# Mutating a nanobody against the spliceosomal protein DIB1

The target, DIB1 from Microsporidia: MINTLESLDAVNGAVGGTSCKLVVVRFGDRGDPLCIHMDGLLERICLALSNYVEIYVCERSSVRELVDPMGLDSPVNIMCFFNRRHIKIDCSSGDNDKINFFIENEEMLIELFTLAYKAGVKGKGIVRSPFKLRELQGEI

The starting binder, a 116-residue nanobody: QVQLVESGGGLVQPGGRLRLSCAASGFTFYFTGMQWYRQSPGTERELVAAISGIDGKTDYGDSVKGRFTISRDNAKTTVYLEMNSLKPEDTATYYCSAEDGGKQYWGRGTQVTVSS

The site on the target combines helical residues (L8, N12, L66, P69, M70), strand residues (M79, F81, K88) and loop residues (R84, R85, H86, D97, G125). The nanobody's CDR1 loop meets a largely hydrophobic patch, while CDR2 and CDR3 face several positively charged side chains. Residues are numbered sequentially along each chain, not by an antibody scheme.

All structures and outcomes here are computed, not measured. Each candidate adds a mutation to the parent sequence, meaning the best design so far, and is compared with it.

1. What does G102→I do in the binder's CDR3? The glycine only grazes target R85 and G125. The mutation is expected to reduce affinity, and the starting design remains the parent sequence. No reliable binding pose emerges, so there are no new contacts to read. A branched side chain may crowd this spot, or the loop may need glycine's flexibility.

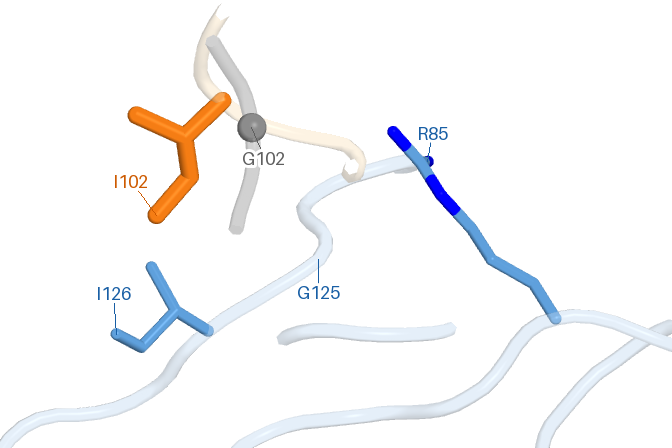
G102→I is laid onto the parent's pose near target R85, G125 and I126, with the old side chain gray, the new one orange and target residues blue. Only one of the repeated predictions is pictured each time, with dashes for its possible hydrogen bonds; the text goes by what most predictions agree on, which may be fewer bonds.

2. How does Y30→D fare in CDR1? The binder's tyrosine rests against target L8 and L66 and hydrogen-bonds to N12. This candidate comes out behind in the prediction, without a dependable pose. Aspartate is short and charged, and probably makes a poor partner for two leucines.

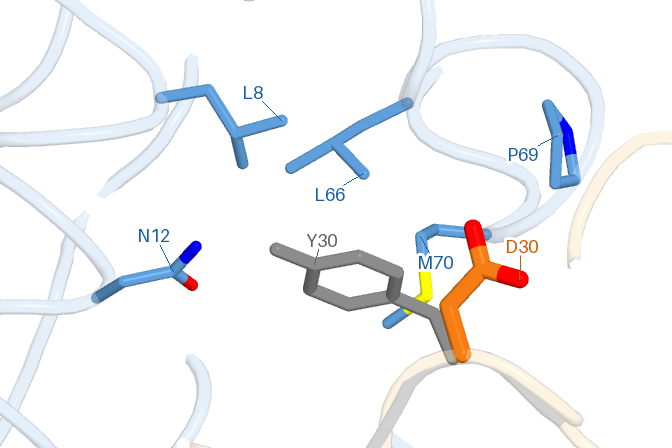
Y30→D is placed on the parent's pose beside target L8, N12 and L66.

3. What follows from D100→N in CDR3? The binder's aspartate forms a salt bridge with target K88. The calculation disfavors the mutation and cannot place the binder with confidence. Asparagine has nearly the same shape but no charge, which suggests that the ion pair matters.

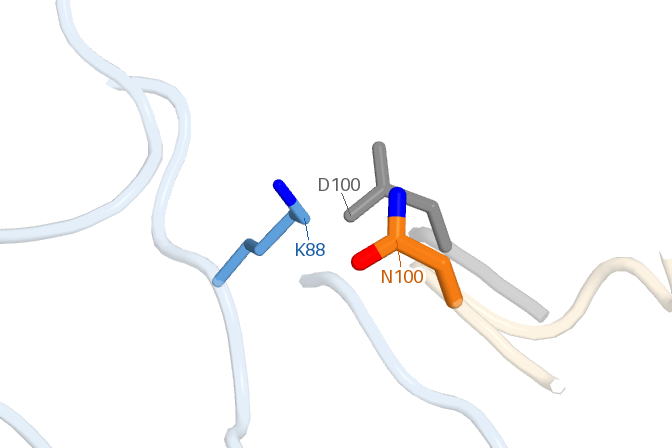
D100→N is shown with target K88.

4. And what of D100→E? It replaces the same partner of target K88 with an acid one carbon longer. This too is expected to reduce affinity, and its pose is uncertain. Charge alone is apparently not enough: the carboxylate may need to sit at the distance aspartate provides.

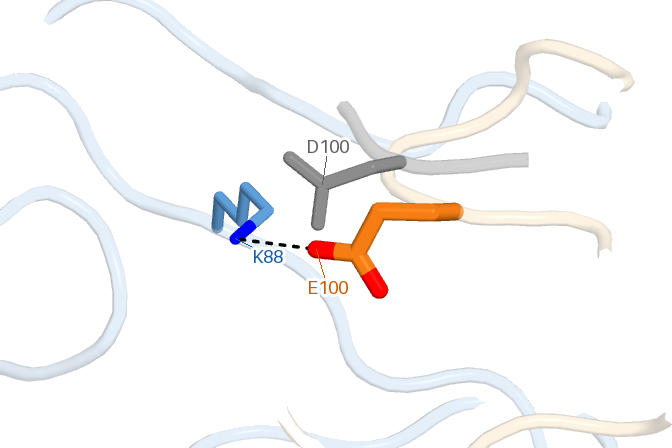
Target K88 appears beside D100→E.

5. How does the binder respond to G102→H? A polar ring replaces the glycine that brushes target R85 and G125. The candidate falls behind in the prediction, with no trustworthy pose. Histidine and isoleucine differ in chemistry, so their shared outcome points toward a problem of space or backbone shape.

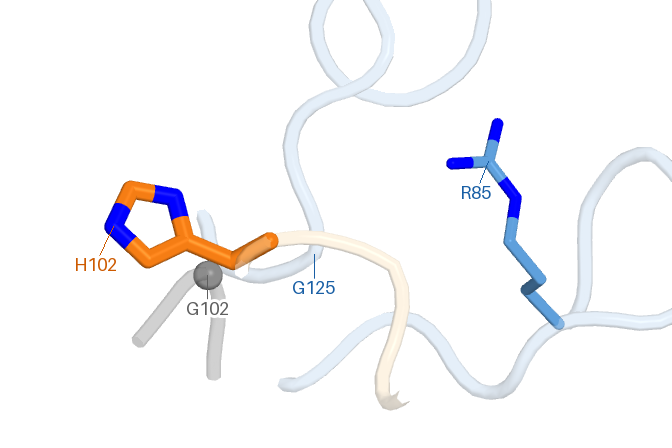
G102→H is shown near target R85 and G125.

6. What is the effect of F31→Y in CDR1? The binder's phenylalanine lies against target M70, M79 and F81. The mutation is favored by the calculation and enters the parent sequence. Tyrosine keeps those contacts, also touches L66, and forms a hydrogen bond to N12. The likely advantage is that the ring still covers the hydrophobic patch while the added hydroxyl finds a polar partner beside it.

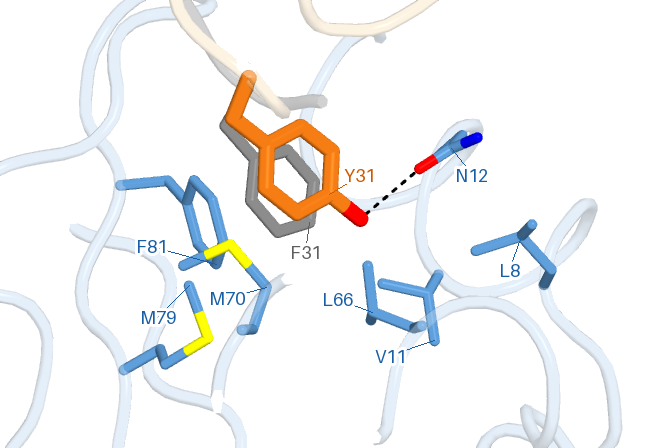
F31→Y is shown among target N12, L66, M70, M79 and F81.

7. What does I54→G do in CDR2? The binder's isoleucine packs against target V15, F81 and R84. The mutation is expected to enhance affinity greatly, and it joins Y31 in the parent sequence. The backbone of G54 now hydrogen-bonds to target N12. CDR1 contacts shift too: binder T28 gains packing with target D97, Y30 trades target P69 for L8, and Y31 trades target M79 for H86. Glycine may let the loop approach the helix more closely and the binder settle differently, outweighing the lost isoleucine contacts.

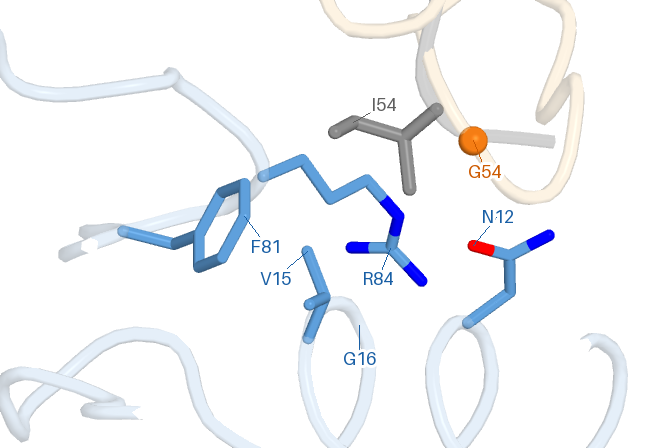
I54→G is shown with target N12, V15, F81 and R84.

8. How does Y30→R compare? A long, positive side chain replaces the binder tyrosine that touches target L8 and L66 and bonds to N12. The calculation strongly disfavors it and finds no convincing pose. Arginine can donate hydrogen bonds, but its flexible, charged chain probably cannot cover the leucines as a ring does.

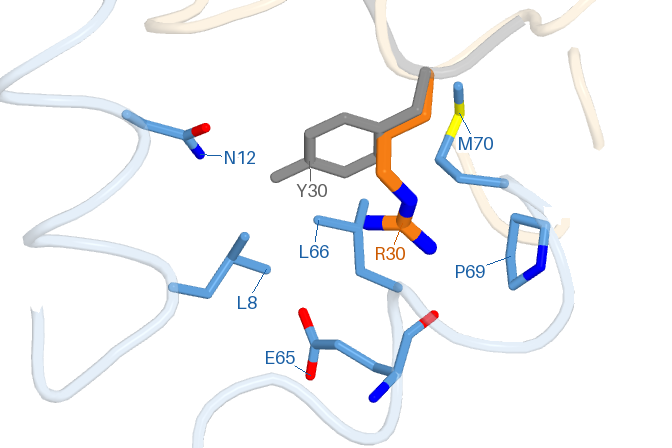
Y30→R is laid onto the parent's pose near target L8, N12, E65 and L66.

9. What happens with G54→S? The binder's glycine meets target N12 through a backbone hydrogen bond. This candidate comes out far behind in the prediction and has no reliable pose. The close approach may depend on a backbone shape that suits only glycine. Size alone does not explain the result, since earlier designs have a modelled pose with the larger isoleucine here.

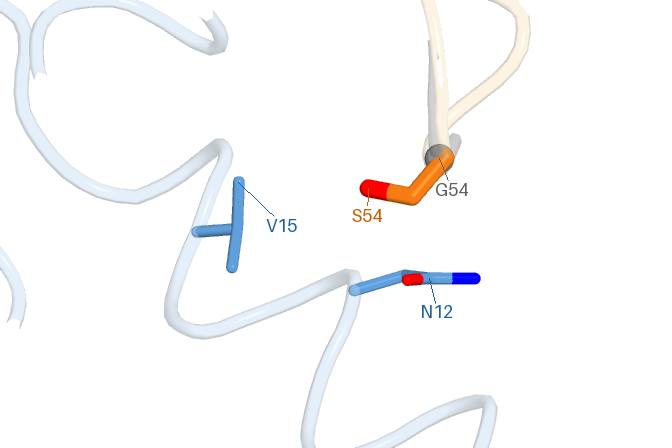
G54→S is placed on the parent's pose next to target N12 and V15.

10. What is the result of Y30→F? The mutation removes just the hydroxyl from the binder residue that contacts target L8, L66 and N12. It is expected to reduce affinity sharply, and the binder is no longer placed confidently. Because the ring is preserved, the likeliest cause is loss of the hydrogen bond to N12.

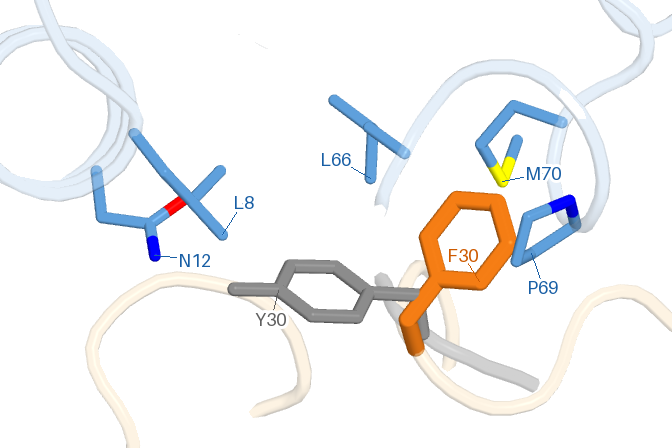
Y30→F is overlaid on the parent's pose with target L8, N12 and L66.

11. How does Y30→T perform? Threonine puts a hydroxyl on a short side chain where the binder's tyrosine reaches target L8, L66 and N12. The prediction puts it far behind, again with an uncertain pose. Together, the substitutions at position 30 suggest that the site needs both the ring and a hydroxyl held at its far end.

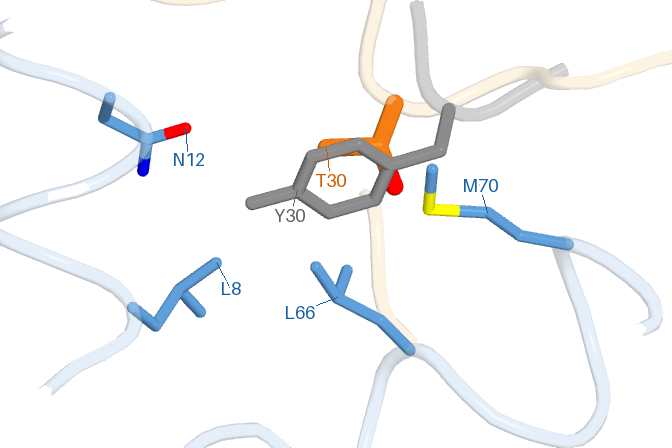
Y30→T is shown with target L8, N12, L66 and M70.

12. What does K57→R change in CDR2? The binder's lysine lies against target R84, bringing two positive charges close together. The mutation is disfavored by the calculation, so K57 stays. Arginine keeps both the packing and the like-charge pairing, while binder S52 loses its contact with R84. The bulkier group may disturb the fit around R84 without relieving any repulsion.

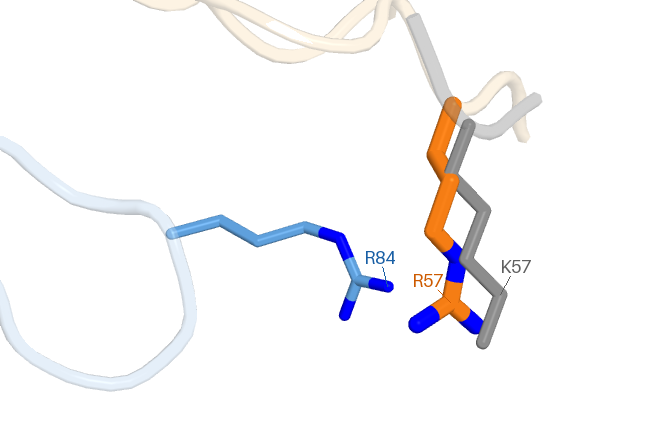
K57→R is shown next to target R84.

13. Where does Y31→S leave the binder? In the parent sequence, this tyrosine hydrogen-bonds to target N12 and touches V15, L66, M70, F81 and H86. A large reduction in affinity is expected, and no dependable pose is found. Serine retains a hydroxyl but is probably too short to reach N12 or fill the space the ring occupies.

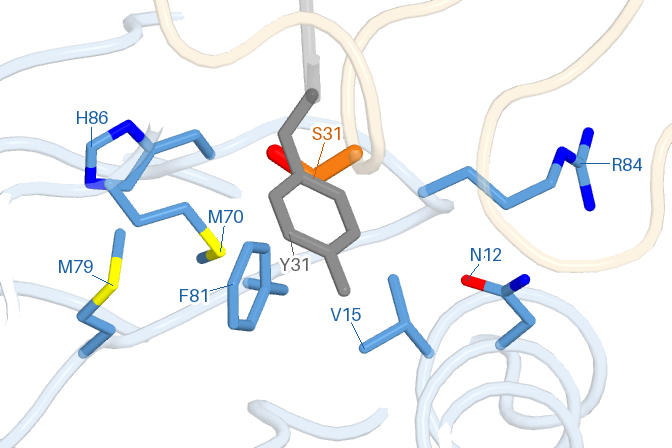
Y31→S is shown among target N12, V15, M70, F81 and H86.

14. And how does Y31→K do? Lysine offers length and a positive charge in place of the binder ring that sits among target L66, M70 and F81 and bonds to N12. The calculation strongly disfavors this candidate, leaving its pose unresolved. A slender chain likely packs poorly here, and burying its charge among hydrophobic residues would be costly.

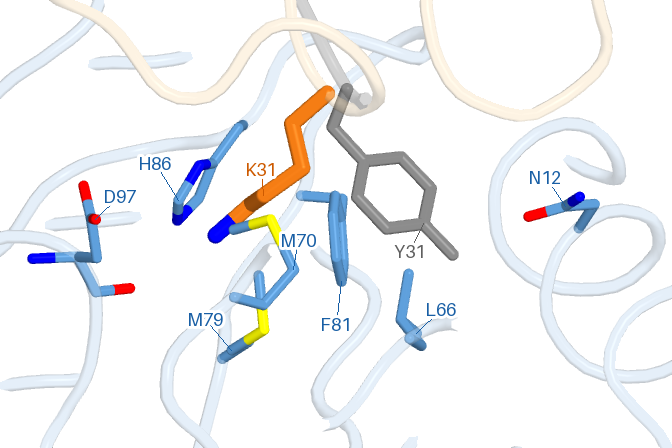
Y31→K is laid onto the parent's pose near target N12, L66, M70 and F81.

15. What comes of G102→K? In the current parent sequence, the binder's glycine makes only a glancing contact with target G125. The candidate comes out far behind in the prediction, with no credible pose. Repulsion from the basic target surface could contribute, but a need for glycine's small size or flexibility would also account for isoleucine and histidine.

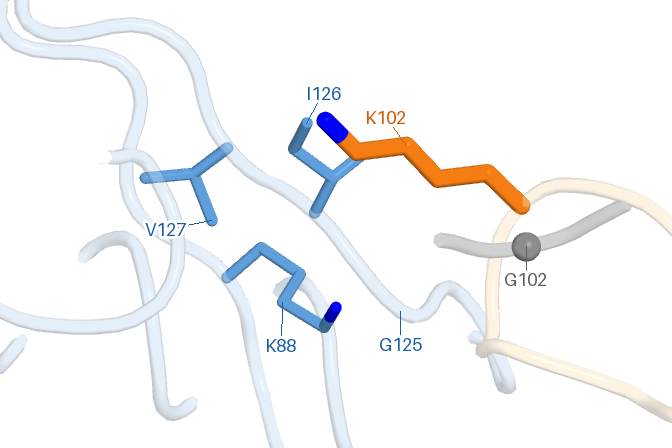
G102→K is placed on the parent's pose near target K88, G125 and I126.

16. What is the effect of D55→G in CDR2? The binder's aspartate packs against target R84 and forms a salt bridge with it. The mutation is expected to reduce affinity substantially, and the pose becomes uncertain. Glycine removes the negative partner of R84, which may also be what offsets the nearby positive charge of binder K57.

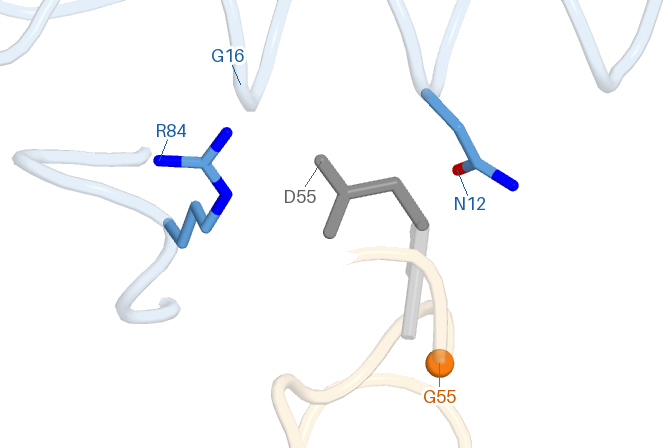
D55→G is overlaid on the parent's pose with target N12, G16 and R84.

17. How does T28→K fare in CDR1? The binder's threonine touches target M70 and D97 and hydrogen-bonds to D97. The candidate comes out ahead in the prediction, and K28 is carried forward alongside Y31 and G54. Lysine forms a salt bridge with D97 and packs against P69 and M70. It probably suits this position because its carbon chain can lie along nonpolar residues while its tip meets an acid.

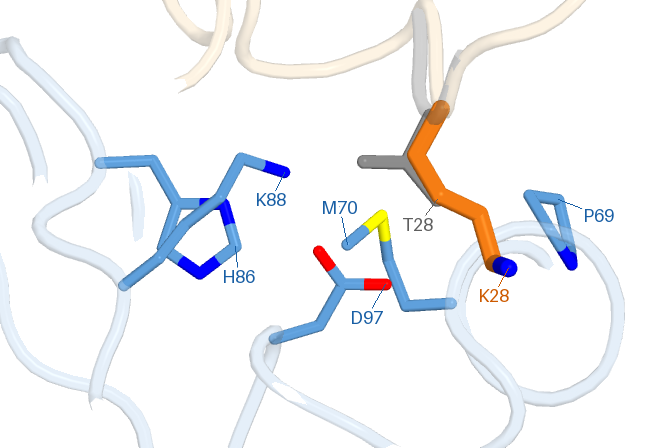
T28→K is shown with target P69, M70 and D97.

18. What does G102→I do in the updated parent sequence? The binder's glycine still makes only light contact with target G125. The mutation is strongly disfavored by the calculation and gives no reliable pose. The changes in CDR1 and CDR2 apparently do not relieve the constraint here, although the sparse contacts leave its cause unexplained.

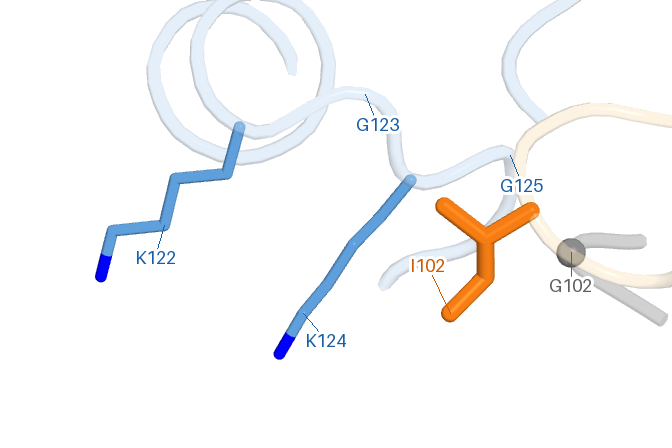
G102→I is laid onto the parent's pose beside target K122, G123, K124 and G125.

The best design overall carries T28→K/F31→Y/I54→G. It comes out far ahead of the starting binder in the prediction, and its interface is modelled with confidence.

Its sequence: QVQLVESGGGLVQPGGRLRLSCAASGFKFYYTGMQWYRQSPGTERELVAAISGGDGKTDYGDSVKGRFTISRDNAKTTVYLEMNSLKPEDTATYYCSAEDGGKQYWGRGTQVTVSS

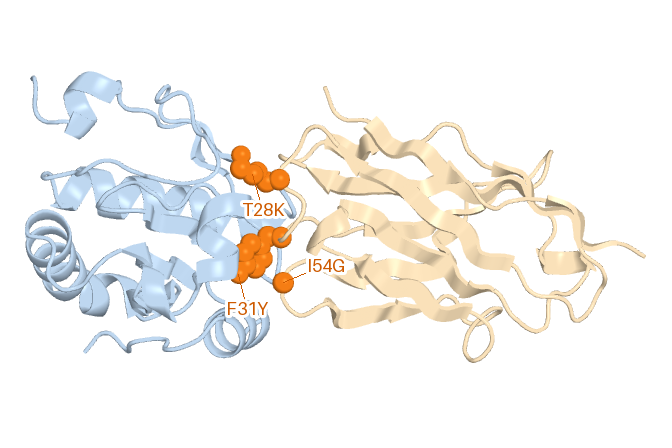
The final complex is shown with the target in pale blue, the binder in pale orange and the side chains that differ from the start as orange spheres.

What does this target want from a binder? In CDR1, the predictions favor tyrosines at both 30 and 31. Their rings cover target L8, L66, M70, M79 and F81, and both residues hydrogen-bond to target N12. Small or charged replacements are disfavored at each position, and even phenylalanine ranks below tyrosine. At binder position 28, lysine is favored, pairing with target D97 while lying against P69 and M70.

For the target's basic residues, the predictions favor short acids: binder D55 against target R84, and binder D100 against target K88. Avoid removing either charge, lengthening D100, or swapping binder K57 for arginine beside R84. Binder E99 also forms a modelled salt bridge, with target R85, but no candidate tests its importance.

Finally, the predictions favor glycine at binder positions 54 and 102. Neither is a prominent contact in the final model, yet every alternative tried at either position ranks lower, probably because the loops need room or flexibility to bring their other residues into place.